# Mutating a minibinder against a winged helix-turn-helix protein

The starting design is an 80-residue minibinder that lays two helices against a largely helical surface of its target, a winged helix-turn-helix DNA-binding protein from Syntrophobacteraceae.

Target sequence: MDFLTERKPTKAQHKETLKRLRTLRQDTVQRVAAQVKAQKKCIASIKSALRDGPKTVPEIAEATGLSPQETLWWIASLKKYGMIFERDKSGAYFTYGLAEDQVPKSAPPTES

Starting binder: QEEEEEDDEEEEEELAEELKELIEMFQHALVELEAAIREIAEREGGSEEAEMKIKEFMEMYKLRKIQLFELQLQLQELLQ

Computed backbone of the complex, before any changes:
């Protein structure tokens, strides 16, 4: 039997193994949280770019530093999800504005 | 008693809800992207500009489907 095939840990070694597995789960949770935070930060950047009024896709891309392709993806996501709406055309380009600026059909809760 | 597990579970539950919302956003955007690809192919198929746009959107579609699958796996891992 080589060291690589040890199958009979002591009770103390078993407890230590369980601690390592909990650490691995914590790493998973942290990794998922970081990814969710990064995506929400990207969304927040687009929302921040729209705070002073509706903008075209090229204007949003420039304000956020996202590529035009990435910007189009998030605009499609946010529009379909209901967070932004198409507004008036600015020449040949659609502008997009925040749903919050439109005052939603139902008022947001005044208390959390 | 040990209260730390309840705090971790609440944080993980909030994270799971945020992840579900993100998954829904991806699902909606993929539907929109597929419709856009189909419309370009039907209306402008054959032009060099349309072919380049279709290729660009198809690459984005494939990338975002992979990302959606990864988000769904992360949600499953989180809920275990």
């Amino acid at each position: 039997m080589d060291f690589l095939t040890e199958r009979k840990p002591t009770k103390a070694q078993h407890k230590e193994t369980l601690k390592r597995l909990r650490t691995l789960r914590q790493d998973t949770v942290q990794r998922v949280a970081a990814q969710v935070k990064a995506q929400k930060k990207c969304i927040a950047s687009i929302k921040s770019a729209l705070r002073d009024g509706p903008k075209t896709v090229p204007e949003i891309a420039e304000a956020t530093g996202l590529s035009p392709q990435e910007t189009l993806w998030w605009i499609a996501s946010l529009k379909k999800y209901g967070m932004i709406f198409e507004r008036d055309k600015s020449g040949a380009y659609f502008t997009y504005g925040l749903a919050e600026d439109q005052v939603p059909k139902s008022a947001p809760p005044t208390e959390s | 008693q040990e209260e730390e597990e309840e705090d971790d579970e609440e944080e993980e539950e909030e994270l799971a809800e945020e992840l579900k919302e993100l998954i829904e956003m991806f699902q909606h955007a993929l539907v929109e992207l597929e419709a856009a690809i189909r419309e370009i192919a039907e209306r402008e198929g054959g032009s060099e500009e349309a072919e380049m746009k279709i290729k660009e959107f198809m690459e984005m579609y494939k990338l975002r489907k992979i990302q959606l699958f990864e988000l769904q796996l992360q949600l499953q891992e989180l809920l275990q």

The binder's first helix makes most of the contacts, running from target R25 past V36 to W73 and Y81. Its second helix meets the target around Q69 and again near Q35 and R25.

Every structure and binding effect here is a computed estimate, not a measurement. All mutations are in the binder, and each mutant is built on and compared with the baseline, the best design so far.

## E12->F + H28->E

Binder E12 forms a salt bridge with target R25 and touches V29, while binder H28 rests on target K80 and Y81. What is the verdict on E12->F + H28->E?

Detrimental, by prediction, and the mutant has no reliable pose. Phenylalanine cannot keep the salt bridge, but either mutation could be responsible.

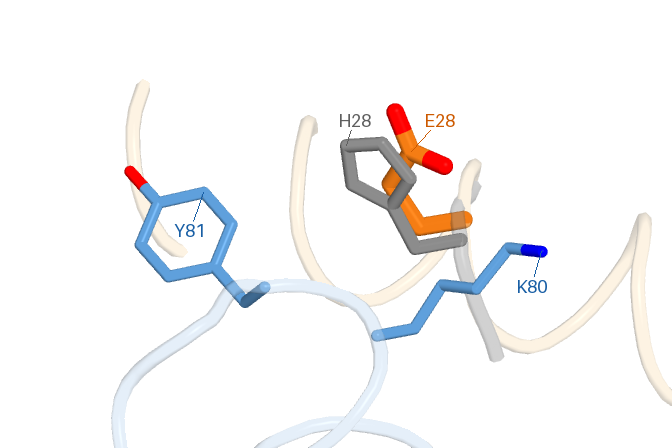
H28->E beside target K80 and Y81, with the old side chain gray, the new one orange and target residues blue. In every panel, a dashed line is a polar contact in that particular model; only those that persist from model to model count as bonds in the text.

## L78->F

Binder L78 makes a backbone hydrogen bond to target R25. Should L78->F go into affinity maturation?

No, it is predicted to undermine binding, and the placement becomes uncertain. Phenylalanine keeps the same backbone, so that bond alone does not explain the loss. The ring may fit poorly here.

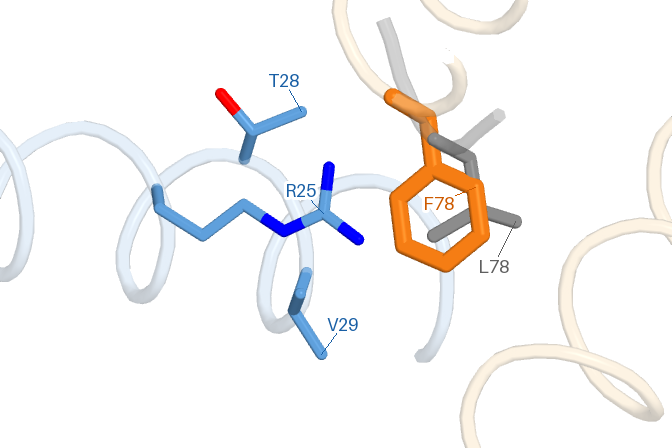
L78->F with target R25, T28 and V29.

## F26->A

Binder F26 lies against target W73 and W74. Does F26->A compromise binding?

Yes, predicted binding weakens, with no convincing pose. A methyl group presumably cannot cover the tryptophans as an aromatic ring does.

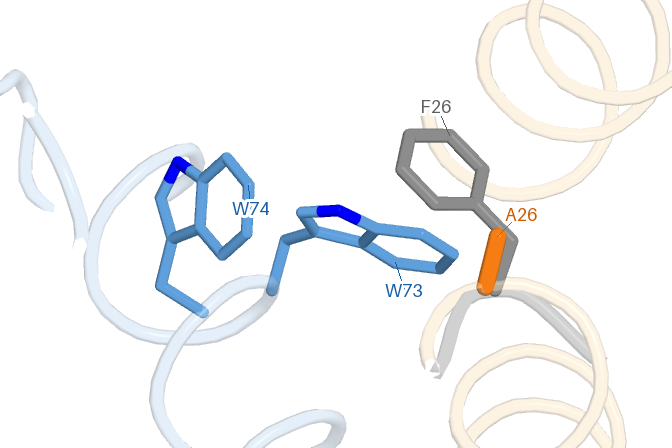
F26->A with target W73 and W74.

## F26->V + M60->F

Alongside F26 on the target's tryptophans, binder M60 touches target Q69 and W73. Is binding preserved in the F26->V + M60->F mutant?

No, it is predicted to fall sharply, and no dependable complex emerges. Valine may be too small, like alanine, and a rigid ring may fit worse than flexible methionine. The two effects cannot be separated.

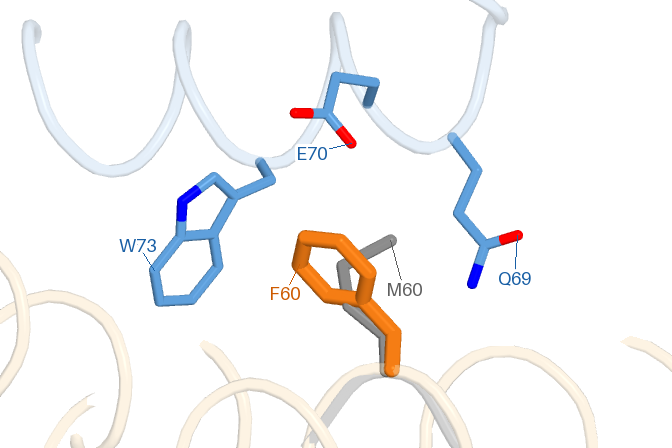
M60->F laid onto the baseline pose, with target Q69, E70 and W73.

## L30->F

Binder L30 also leans on target W73. What is the verdict on L30->F?

Neutral in the prediction, so leucine stays. F30 still contacts W73, while binder Q74 loses its hydrogen bond to target Q35. Either hydrophobic side chain seems adequate here.

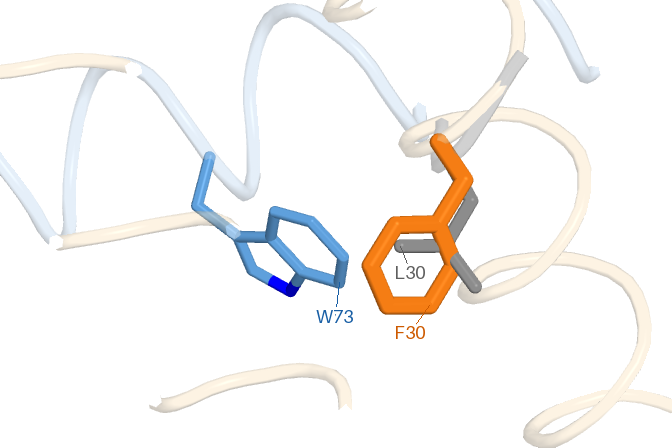
L30->F with target W73.

## L15->E

Binder L15 nestles among target V29, V32, A33 and V36. Should L15->E be taken forward?

No, it is expected to undermine binding severely, and the model cannot place the mutant reliably. Burying a carboxylate against this nonpolar patch probably costs it water without supplying a partner.

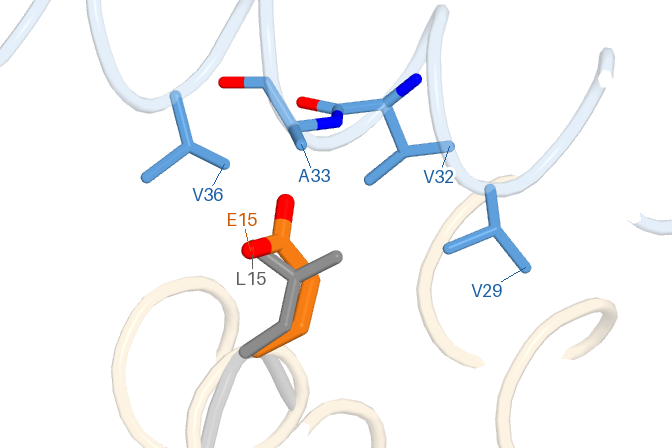
L15->E laid onto the baseline pose, with target V29, V32, A33 and V36.

## L15->V + E56->D

Binder L15 covers that same patch, whereas binder E56 has no consistent target contact. Does L15->V + E56->D compromise binding?

Yes, modelled binding drops and the pose is uncertain. Valine is nonpolar but may be too short to reach across the patch. Both new residues also favor helices less, so neither is cleared.

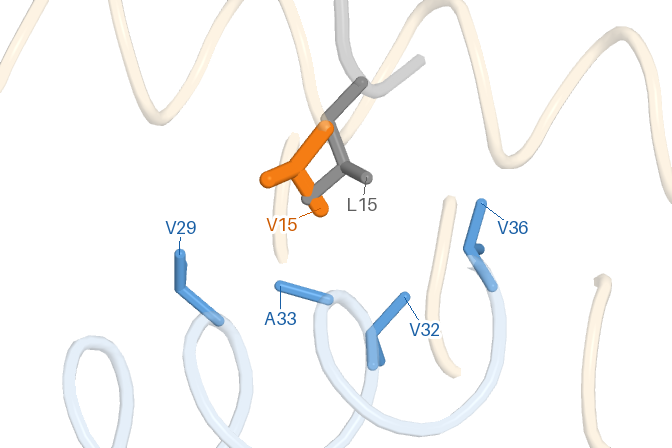
L15->V with target V29, V32, A33 and V36.

## L22->H + R64->L

Binder L22 touches target Q39 and W74. Binder R64 pairs with target E70 and lies against W73. Is binding preserved with L22->H + R64->L?

No, the prediction is much weaker, without a trustworthy pose. A polar ring replaces a hydrophobic contact and a salt bridge becomes impossible, though their shares in the loss are unknown.

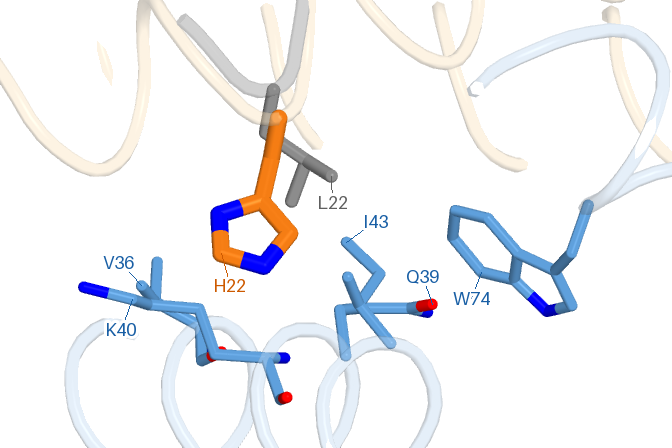
L22->H laid onto the baseline pose, with target V36, Q39, K40, I43 and W74.

## A29->G

Binder A29 presses on target W73 and S77. What is the verdict on A29->G?

Strongly beneficial, by prediction, and this becomes the baseline. G29 only grazes those residues, but binder M25 gains contact with target M83, and binder L71 with target Q35. Glycine usually destabilizes a helix, yet removing the methyl group may let this one settle better against the target.

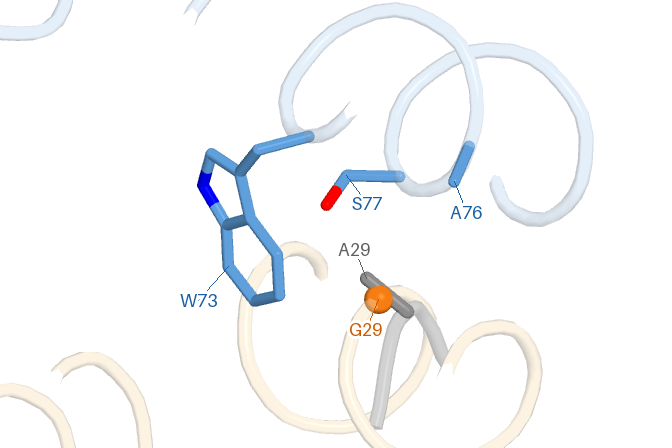
A29->G with target W73, A76 and S77.

## E56->R

In the new baseline, binder E56 hydrogen-bonds to target Q69. Should E56->R go into affinity maturation?

It is optional, since predicted binding hardly moves, and the baseline keeps glutamate. R56 finds no lasting partner, while binder E77 gains a hydrogen bond to target T28. The bond to Q69 appears dispensable.

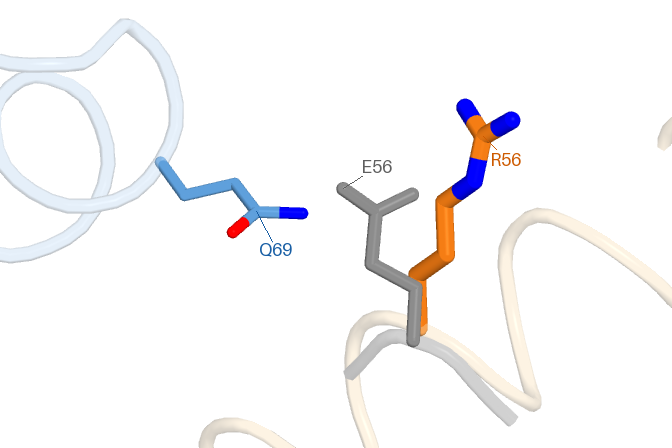
E56->R with target Q69.

## R64->N + L78->E

Binder R64 now rests on target W73, and binder L78 retains its backbone bond to target R25. Does R64->N + L78->E compromise binding?

Yes, heavily in the model, which finds no secure pose. Asparagine offers tryptophan less surface, and glutamate puts charge in a hydrophobic residue's place. Either could matter.

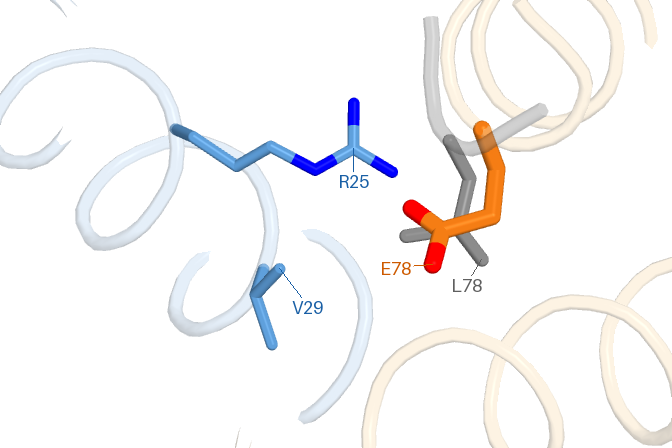
L78->E laid onto the baseline pose, with target R25 and V29.

## M25->D + Q74->H

Binder M25 contacts target I43, Y81 and M83, with a backbone hydrogen bond to S77. Binder Q74 touches target V32. Is binding preserved with M25->D + Q74->H?

No, computed binding is greatly reduced and the placement is unreliable. Aspartate in mostly nonpolar surroundings is a plausible cause, but the histidine is not tested alone.

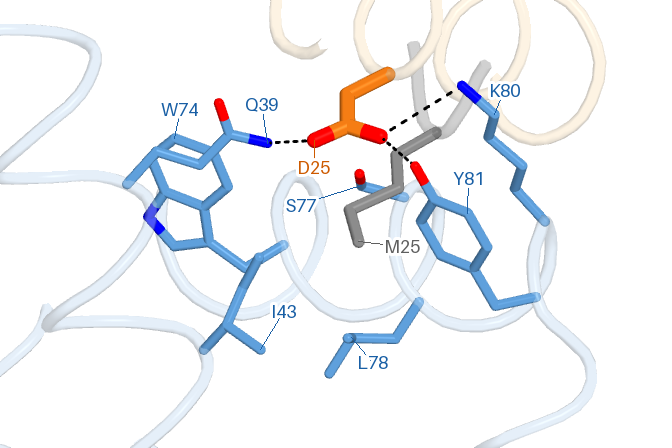
M25->D with target residues including I43, W74, S77 and Y81.

## L78->D

Binder L78 still bonds to target R25 through its backbone. What is the verdict on L78->D?

Very detrimental, by prediction, with no credible pose. A nearby arginine is evidently not enough to make an acid welcome. Since phenylalanine also fares poorly, as does the mutant containing glutamate, leucine's shape and nonpolar character may both matter.

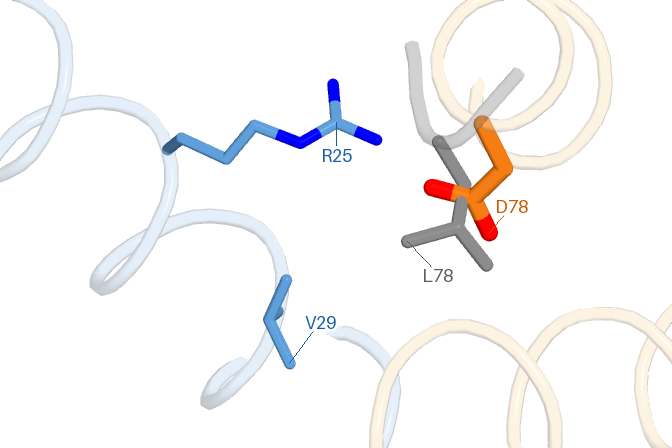
L78->D laid onto the baseline pose, with target R25 and V29.

## E12->V + G29->A

Binder E12 forms a salt bridge with target R25 and touches V29, while binder G29 only brushes target W73 and S77. Should E12->V + G29->A be taken forward?

No, it is predicted to weaken binding greatly. V12 touches R25 without the charge pairing, and A29 presses on W73 and S77 again. Binder M25 loses target M83, and binder E77 trades its backbone bond to target R25 for a hydrogen bond to T28. Binder L78 gains target V29.

Restoring alanine probably undoes the earlier gain, so the cost of losing the salt bridge remains unclear.

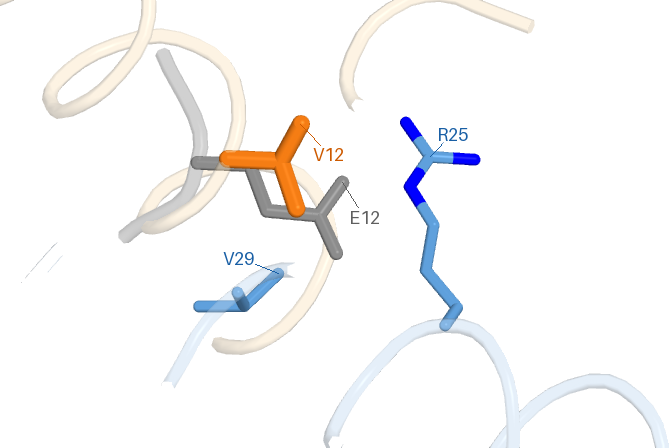
E12->V with target R25 and V29.

## M25->I

Binder M25 reaches target I43, Y81 and M83, and its backbone bonds to target S77. Does M25->I compromise binding?

It does not. Predicted binding strengthens, and this becomes the baseline. I25 sits against target S77, L78 and Y81, giving up methionine's other contacts, while binder L71 leaves target Q35. A compact, branched hydrophobic residue may fill this spot more snugly than a long, flexible one.

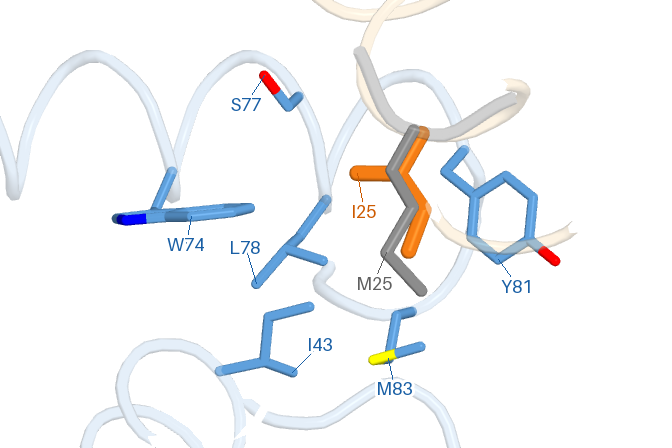
M25->I with target I43, W74, S77, L78, Y81 and M83.

## H28->S + R64->Y

Binder H28 rests on target K80 and Y81. In this baseline, binder R64 pairs with target E70 and touches W73. Is binding preserved with H28->S + R64->Y?

It is preserved and improved in the prediction, so both mutations join the baseline. S28 keeps histidine's partners, and Y64 stays on W73 without the salt bridge. Binder F26 gains target Q39, and binder M60 gains target L72.

Serine may ease crowding, and tyrosine may offer a broad surface that leucine and asparagine lack. Neither can be credited alone.

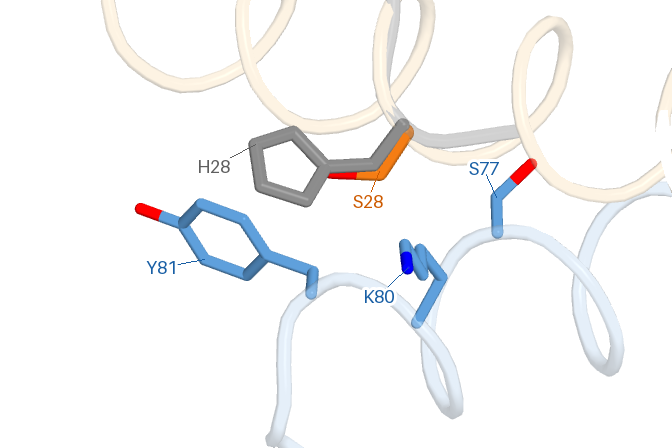
H28->S with target S77, K80 and Y81.

## G29->Y

Binder G29 makes only glancing contact with target W73 and S77. What is the verdict on G29->Y?

Severely detrimental in the model, with no well-defined pose. Where even alanine does worse than glycine, tyrosine probably has no room. Sparse contact need not mean there is a cavity to fill.

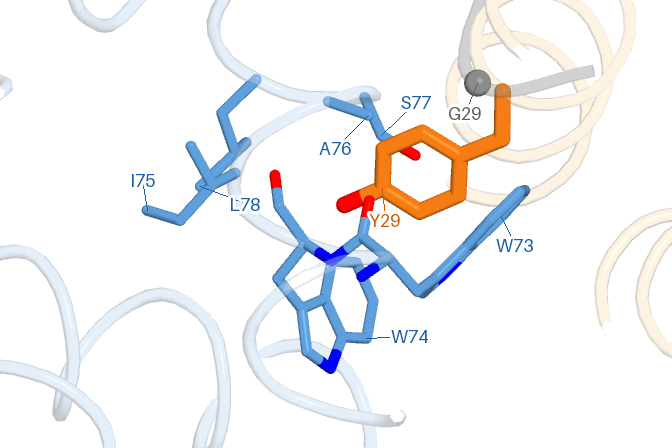
G29->Y laid onto the baseline pose, with target W73 through L78.

## L22->Y

Binder L22 now lies among target V36, Q39 and K40. Should L22->Y go into affinity maturation?

No, it is expected to undermine binding badly, and the placement is uncertain. The site may be too tight for a ring with a polar group, which would also fit the earlier mutant containing histidine.

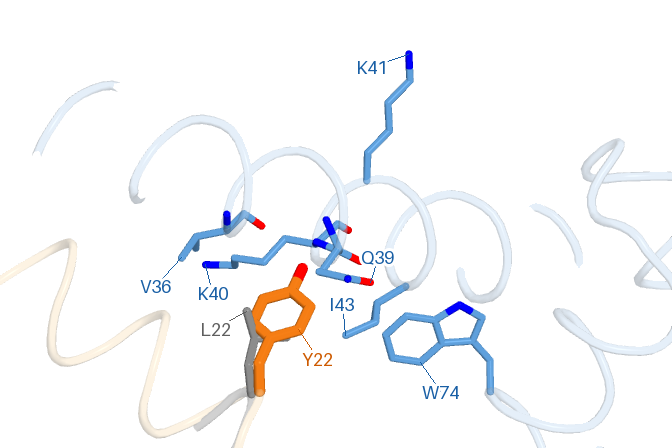
L22->Y laid onto the baseline pose, with target residues including V36, Q39, K40 and W74.

## D8->T + E18->D

Binder D8 forms a salt bridge with target R22, as binder E18 does with target K40. Does D8->T + E18->D compromise binding?

No, predicted binding is essentially intact, and the baseline is unchanged. T8 has no persistent contact, while D18 keeps the bridge to K40 and also touches target V36. The outlying bridge from D8 seems expendable, at least in this combination.

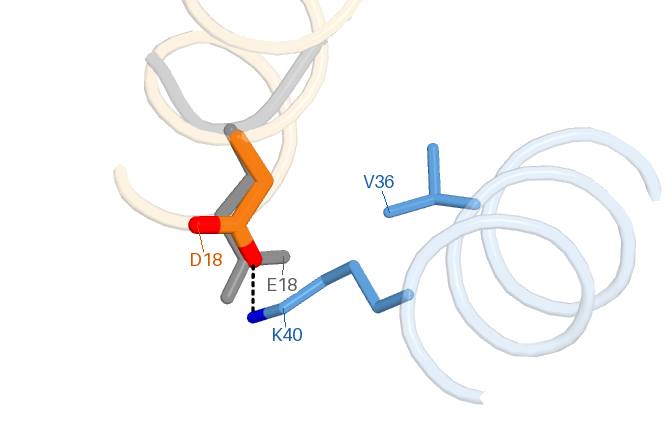
E18->D with target V36 and K40.

## The final design

The best design carries M25->I + H28->S + A29->G + R64->Y. It is predicted to bind far better than the start, with a confidently modelled interface.

Final binder: QEEEEEDDEEEEEELAEELKELIEIFQSGLVELEAAIREIAEREGGSEEAEMKIKEFMEMYKLYKIQLFELQLQLQELLQ

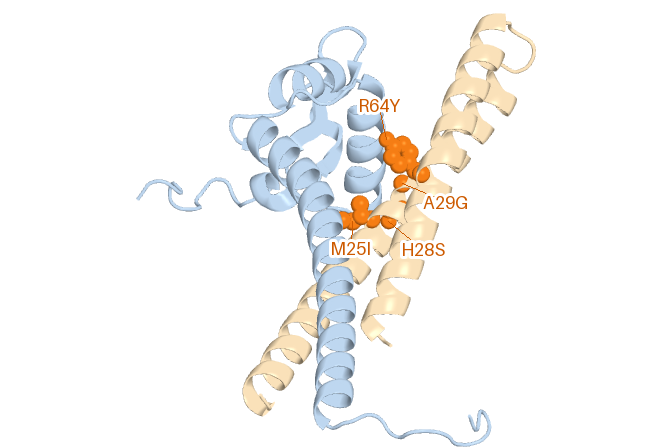
The final complex, with the target pale blue, the binder pale orange and side chains that differ from the start shown as orange spheres.

## What this target wants from a binder

The predictions favor a close fit around target W73, W74, S77 and Y81. That means glycine at binder position 29, isoleucine at 25 and a large hydrophobic ring at 26. Leucine and phenylalanine both serve at 30. Serine at 28 and tyrosine at 64 are favored as a pair.

They also favor keeping leucine at binder position 15, on the target's valine-rich patch, and at 22 and 78. Binder acids face target R22, R25 and K40, although their individual worth is not established, and position 56 tolerates a charge reversal.

The changes to avoid, by these predictions, are acids at binder positions 15 and 78 and probably 25, a small side chain at 26, and bulky rings at 22, 29 or 78.